The target is a bacterial carrier domain-containing protein.

Target sequence: MELTKKLALLEETLDTDEGALNPETVLDDMESWDSLAMLSLIAMLDEEFGKTISGKELKSLKTVADILGYME

Starting nanobody (VHH), numbered sequentially along the chain: QVQLQESGGGLVQPGGSLRLSCAASGSTLDGLLVGWYRQVPGKERELVATIFGTTITYFADSARGRFTISRGNAKNTVYLQMNNLKPEDTAVYYCWSAHYRRISEATWGQGTQVTVSS

This is the structural model for those sequences.
Amino acid sequence: MELTKKLALLEETLDTDEGALNPETVLDDMESWDSLAMLSLIAMLDEEFGKTISGKELKSLKTVADILGYME
Amino acid sequence: QVQLQESGGGLVQPGGSLRLSCAASGSTLDGLLVGWYRQVPGKERELVATIFGTTITYFADSARGRFTISRGNAKNTVYLQMNNLKPEDTAVYYCWSAHYRRISEATWGQGTQVTVSS
Repeated sequence: MELTKKLALLEETLDTDEGALNPETVLDDMESWDSLAMLSLIAMLDEEFGKTISGKELKSLKTVADILGYME
Repeated sequence: QVQLQESGGGLVQPGGSLRLSCAASGSTLDGLLVGWYRQVPGKERELVATIFGTTITYFADSARGRFTISRGNAKNTVYLQMNNLKPEDTAVYYCWSAHYRRISEATWGQGTQVTVSS
């Protein structure tokens, strides 16, 4: 999946504006980075990419690039 | 279009247990996040627990270790088992569901009252 498509999927999952995310985006700076966003992301990674990630692992991530590493 | 109906609320003494049910109709819960929020009058709704599929679960800190959430593989009903209930658990409990790509377009049930009092 191309980077542009991965970012679009993340924007939908995290409920952000189109074009709001890039790999350097710091997760903790986002108003939308809350418990529901993290749960949505866990569901998306499992459903779309077959990756299992715990809430603890997810909380340890810092940037969008860290999430992109799971989207393969 | 999924529709959600909660049941199982009521009055219980501190230390007691209740099991809430969320029955879905109109469509399947497959592929959806499903869970429970609660609201005390005058406060914002707070997330309590959520399930995706049958195994991916999340619990708020206030619920962790005391509550469990479940769904059978073919079932269109989600359960919240609440144990060791405390007066601060008193609230209206809402079932909700959403697709992870459209989380802002959640469907909500009508709510069921849980009251924990001696």

All structures and binding outcomes here are computational predictions, not measurements.

## Step 1: L33K, I56A

Binder L33, in CDR1, rests against target L39, S40 and A43, while I56, in CDR2, touches target D46. The double mutant is predicted to bind much worse than the starting design, which remains the baseline. It cannot be placed reliably on the target; burying a lysine against a largely nonpolar helix face may contribute.

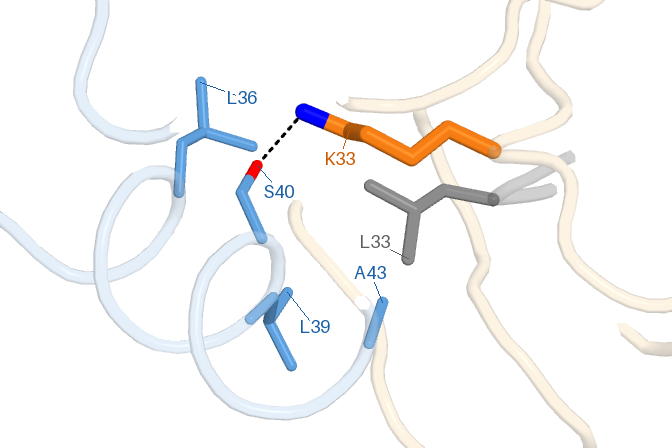
L33K, with the old side chain in gray, the new one in orange, and target L36, L39, S40 and A43 in blue. Each close-up shows one of several predicted models, with close polar atoms joined by dashes; the description keeps to bonds found in a majority of the models.

## Step 2: L33A, I103M

L33 is shortened, and methionine replaces I103, a CDR3 residue touching target D15 and L36. A weaker binder is expected. The binding geometry is uncertain, although alanine plausibly leaves a gap beside target L39 and A43.

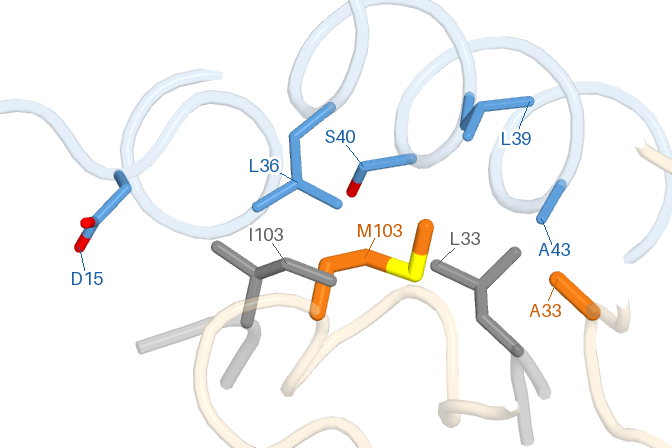
I103M and L33A near target D15, L36, L39 and A43.

## Step 3: L33T, Y58Q

Threonine at 33 accompanies a mutation of CDR2 residue Y58, which hydrogen-bonds to target S35 and contacts target L39. Predicted binding is much worse, and no dependable complex emerges. Both mutations probably remove hydrophobic cover from target L39.

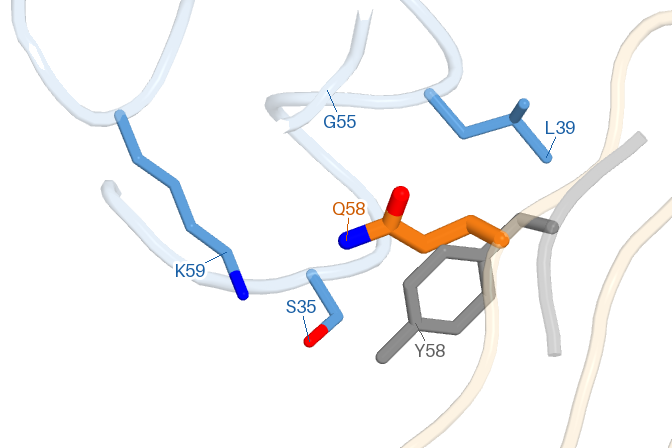
Y58Q near target S35 and L39.

## Step 4: F52N, I103L

F52, in CDR2, lies against target A43 and E47, and I103 against target D15 and L36. The variant is predicted to bind worse. Its placement is unresolved; losing the aromatic ring is the larger chemical change, but either mutation could be responsible.

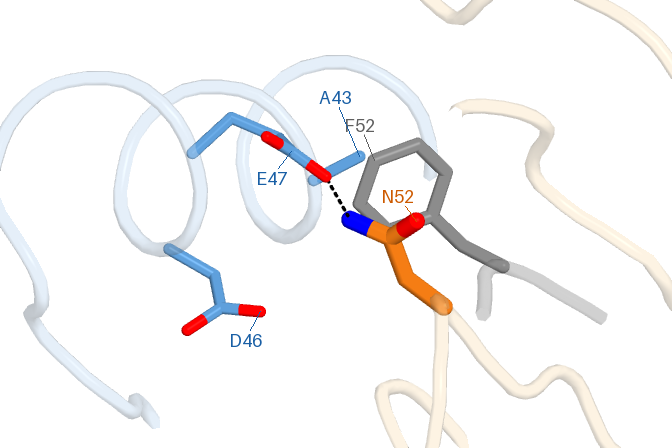
F52N near target A43, D46 and E47.

## Step 5: Y58N, Y100E

This step replaces Y58 and the CDR3 tyrosine Y100, which spans target S40, A43, M44, E47 and E48 and hydrogen-bonds to the last. The result is expected to be a much weaker binder. No contacts can be assigned, but glutamate would likely be repelled by target E47 and E48.

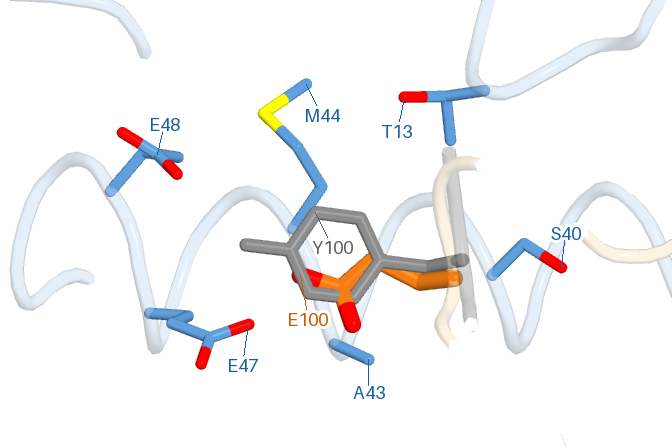
Y100E near target M44, E47 and E48.

## Step 6: F52L, Y100F

F52 gives up its ring beside target A43, and Y100 its hydroxyl beside target E48. This pair is predicted to bind much worse, with no well-defined orientation. Both replacements are hydrophobic, suggesting that ring shape, the hydrogen bond or both matter.

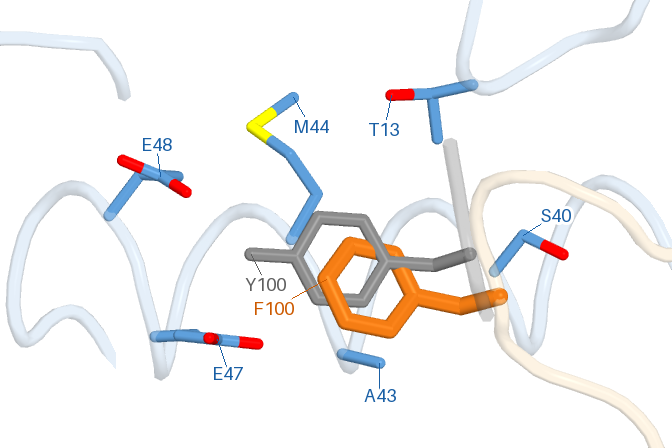
Y100F near target M44, E47 and E48.

## Step 7: G53K, I103R

G53, in CDR2, has no stable target contact, whereas I103 touches target D15 and L36. The design is predicted to bind better and becomes the baseline. K53 forms salt bridges with target D46 and E47. R103 contacts target L36 and hydrogen-bonds to target S40 and the target T13 backbone. Added positive charge probably suits this acidic surface, although Y100 loses its packing against target E48 and binder R64 approaches the like-charged target K59.

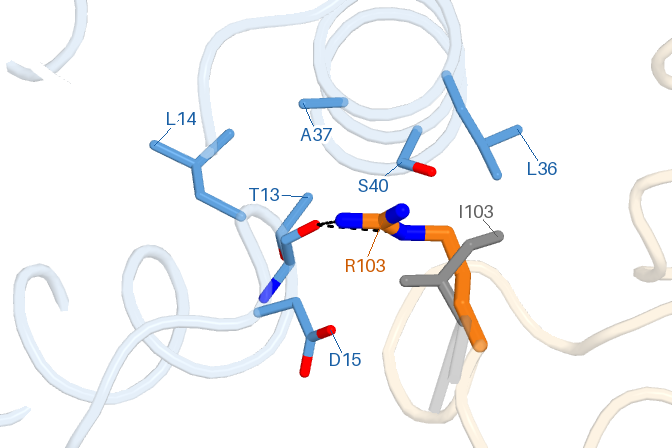
I103R near target T13, D15, L36 and S40.

## Step 8: T50S, F52L

In CDR2, T50 touches target L39, and F52 covers target A43 and E47. Predicted binding is worse than for the new baseline. S50 keeps its contact, but L52 reaches only target A43, and K53 loses its salt bridge to target E47. The ring may help position its neighbor.

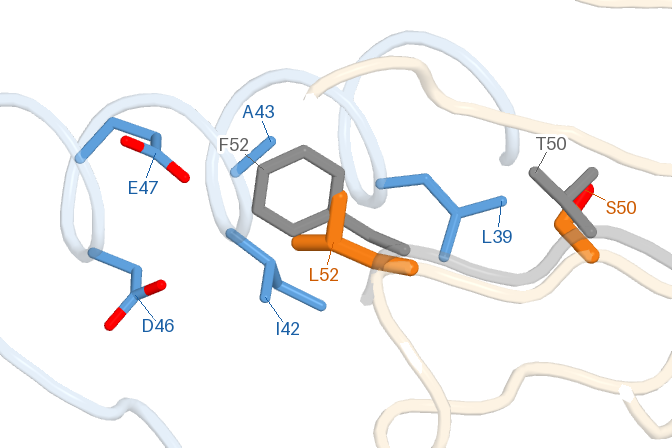
F52L and T50S near target L39, A43 and E47.

## Step 9: Y58A, Y100F, R103P

All three original residues make hydrogen bonds: Y58 to target S35, Y100 to target E48, and R103 to target T13 and S40. The triple mutant is expected to be a weaker binder. Much of the packing survives while all these bonds disappear, suggesting that nonpolar contact alone does not compensate.

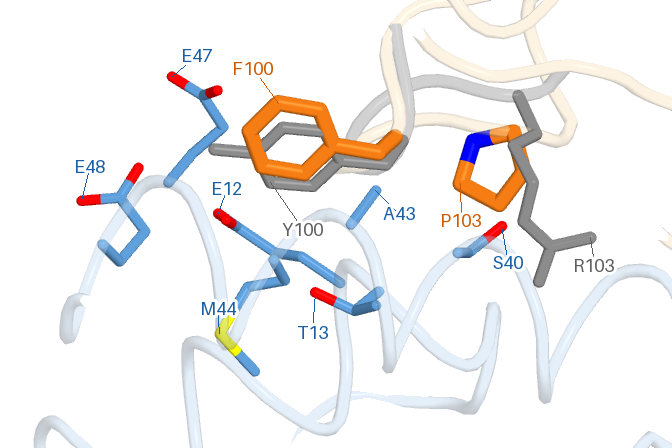
Y100F and R103P near target T13, S40 and E48.

## Step 10: T50Y, Y58F

T50 and Y58 both contact target L39, and Y58 also bonds to target S35. Predicted binding is essentially unchanged, so the baseline stays. Y50 reaches target L36 as well as L39, while F58 only grazes target S35. A gain at one position may offset a loss at the other.

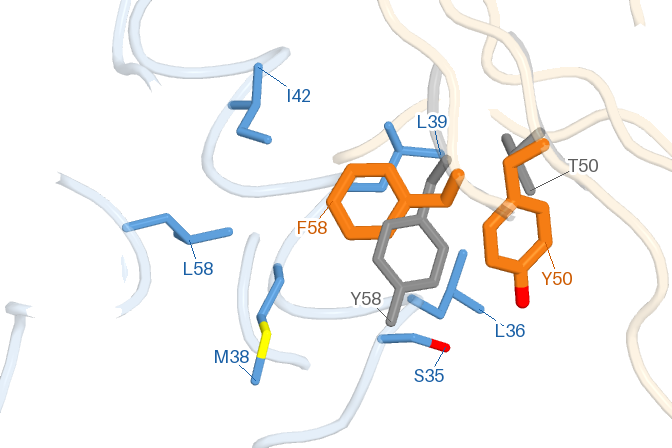
Y58F and T50Y near target S35, L36 and L39.

## Step 11: D30S, F52L

D30, in CDR1, makes no persistent contact; F52 meets target A43 and E47. The variant is predicted to bind worse. S30 also stays unengaged, and both position 52 and K53 lose hold of target E47, as in step 8. The repetition points to F52L as the likely cause.

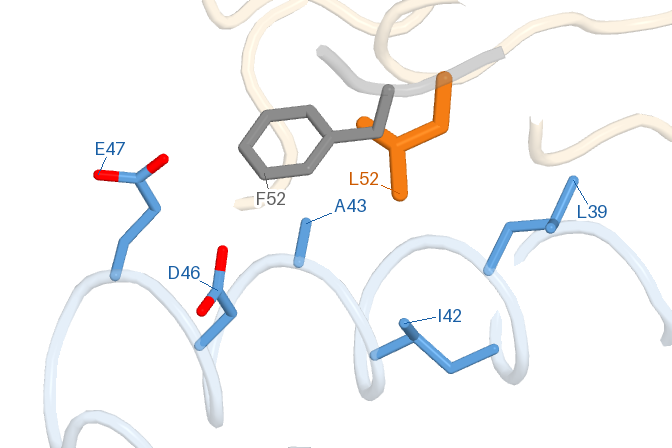
F52L near target A43, D46 and E47.

## Step 12: T50N, K53S, Y100R

T50 touches target L39, K53 pairs with target D46 and E47, and Y100 lies along the same helix. A much weaker binder is expected, and its contacts cannot be established. Serine cannot form salt bridges, and arginine, despite its complementary charge, may fit the tyrosine site poorly.

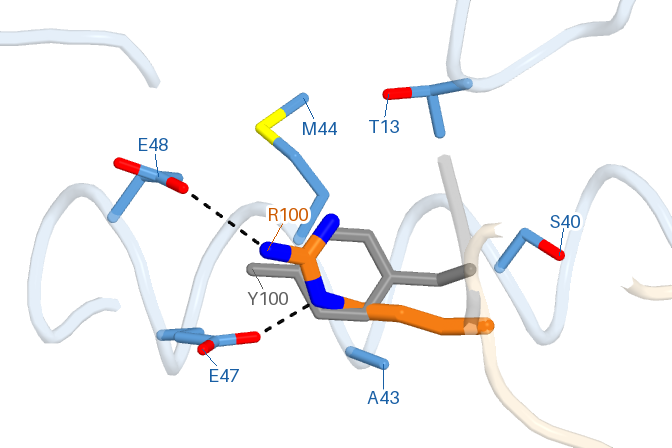
Y100R near target M44, E47 and E48.

## Step 13: F52Y, Y100K, R103N

F52 and Y100 share target A43 and E47, while R103 bonds to target T13 and S40. Together the mutations give much worse predicted binding, without a reliable complex. Loss of the Y100 ring or the long R103 side chain could explain this; the effect of F52Y cannot be separated.

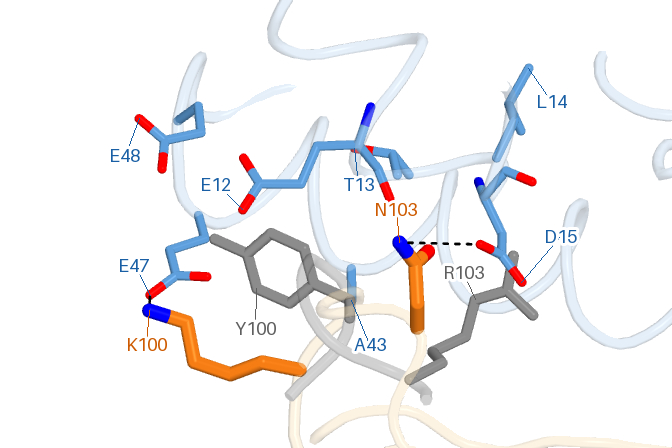
Y100K and R103N near target T13, D15, E47 and E48.

## Step 14: A98R, R101S, R102S

Within CDR3, A98 and R102 lack stable contacts, while R101 touches target L9 and forms a salt bridge with target E12. This design is expected to be a stronger binder, and all three mutations enter the baseline.

R98 hydrogen-bonds to target S40, S101 to target E12, and S102 to target D15 and the target E12 backbone. The nanobody shifts, bringing F52 against target I42 and letting H99 bond to target E47, which K53 releases. R103 loses its bond to target T13, and binder R64 leaves target K59. The small serines may let the loop settle closer, though no mutation can be credited individually.

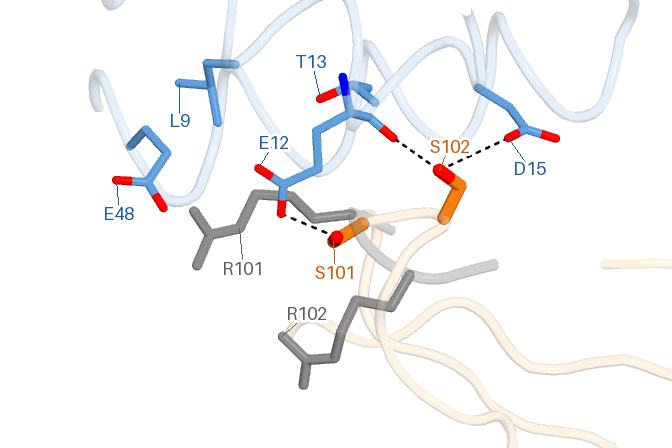
R101S and R102S near target L9, E12 and D15.

## Step 15: L33S, F52I, Y58M

L33 now contacts target L39 and S40, F52 meets target I42, A43 and D46, and Y58 touches target S35 and L39. The mutant is predicted to bind much worse. No trustworthy arrangement results, possibly because so much packing along the target helix is disturbed at once.

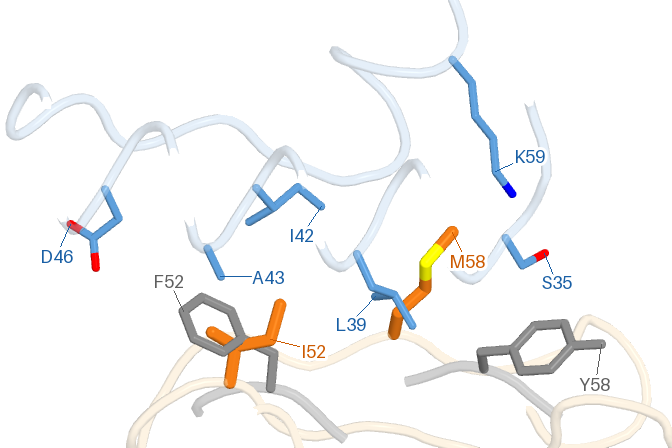
F52I and Y58M near target S35, L39, I42 and A43.

## Step 16: Y58F, S101E

Y58 sits against target S35 and L39, and S101 hydrogen-bonds to target E12. Predicted binding becomes much worse. E101 places a negative charge beside target E12, F58 loses target L39, H99 loses target E47, and F52 trades target I42 for E47. Repulsion is the likelier cause, since Y58F is tolerated alongside T50Y in step 10.

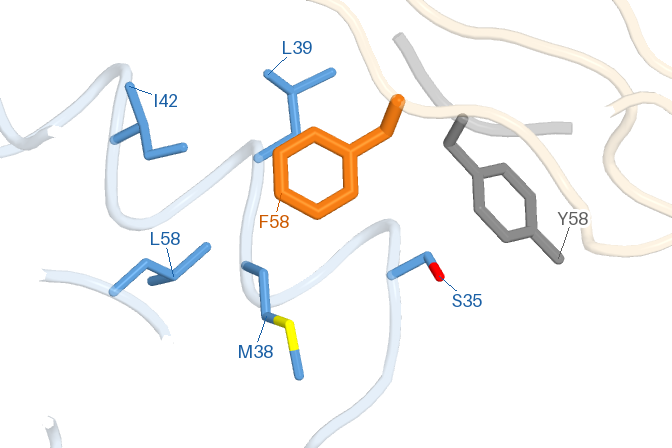
Y58F near target S35 and L39.

## Step 17: L33F, S102E

L33 fits against target L39 and S40, while S102 bonds to target E12 and D15. The pair is expected to give a much weaker binder, whose position is uncertain. Phenylalanine may crowd the helix, and glutamate would face two acidic target residues.

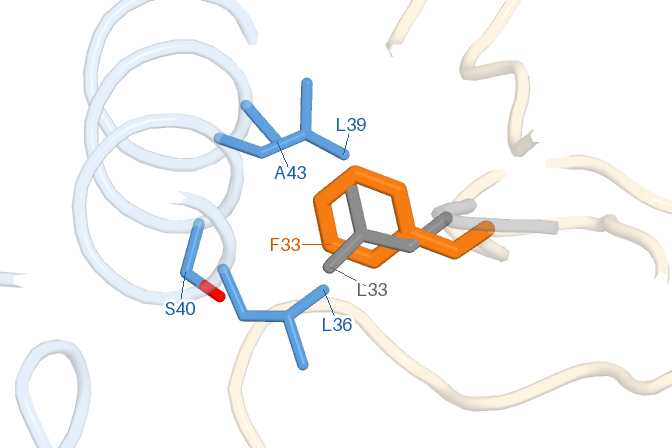
L33F near target L36, L39, S40 and A43.

## Step 18: T50Y, F52Y

T50 touches only target L39, and F52 lies over target I42, A43 and D46. The design is predicted to bind better and becomes the baseline. Y50 contacts target S35, L36 and L39, hydrogen-bonding to the S35 side chain and the S35 and L36 backbone. Y52 covers target L39 and A43 and bonds to target D46. Combining rings with hydroxyls probably outweighs the loss of H99 packing against target E47 and of an R103 salt bridge to target E18.

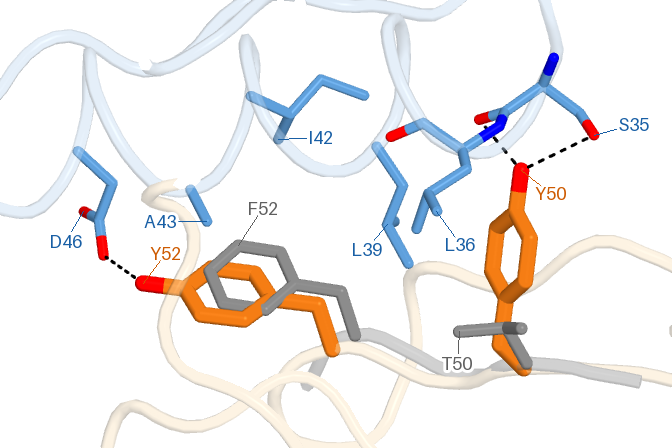
F52Y and T50Y near target S35, L36, L39 and D46.

## Final design

The step 18 design is the best overall and is predicted to bind much better than the start. It carries T50Y, F52Y, G53K, A98R, R101S, R102S and I103R.

Final sequence: QVQLQESGGGLVQPGGSLRLSCAASGSTLDGLLVGWYRQVPGKERELVAYIYKTTITYFADSARGRFTISRGNAKNTVYLQMNNLKPEDTAVYYCWSRHYSSRSEATWGQGTQVTVSS

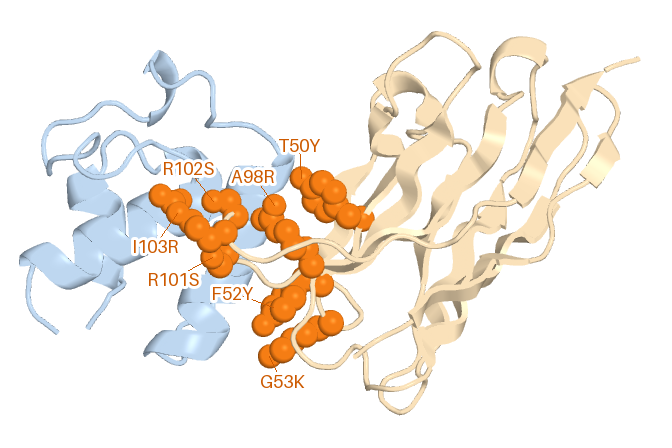
The final complex, with the target in pale blue, the binder in pale orange and mutated side chains as orange spheres.

## What the predictions favor

The predictions favor hydrophobic cover over target L36, L39, I42, A43 and M44, bordered by polar partners. Binder L33, I56 and W96 supply nonpolar packing. Tyrosines at 50, 52 and 100 combine packing with hydrogen bonds to target S35, D46 and E48, respectively, and Y58 adds contact with target S35.

Around this core, the favored binder has basic side chains at 53, 98 and 103, H99 facing target E47, and small hydrogen-bonding residues at 101 and 102 beside target E12 and D15.

Because mutations always come in groups, individual preferences remain inferences. With that caveat, the predictions argue against replacing L33 or Y100, removing the rings at 52 or 58, and placing acidic side chains at binder positions 100 to 102.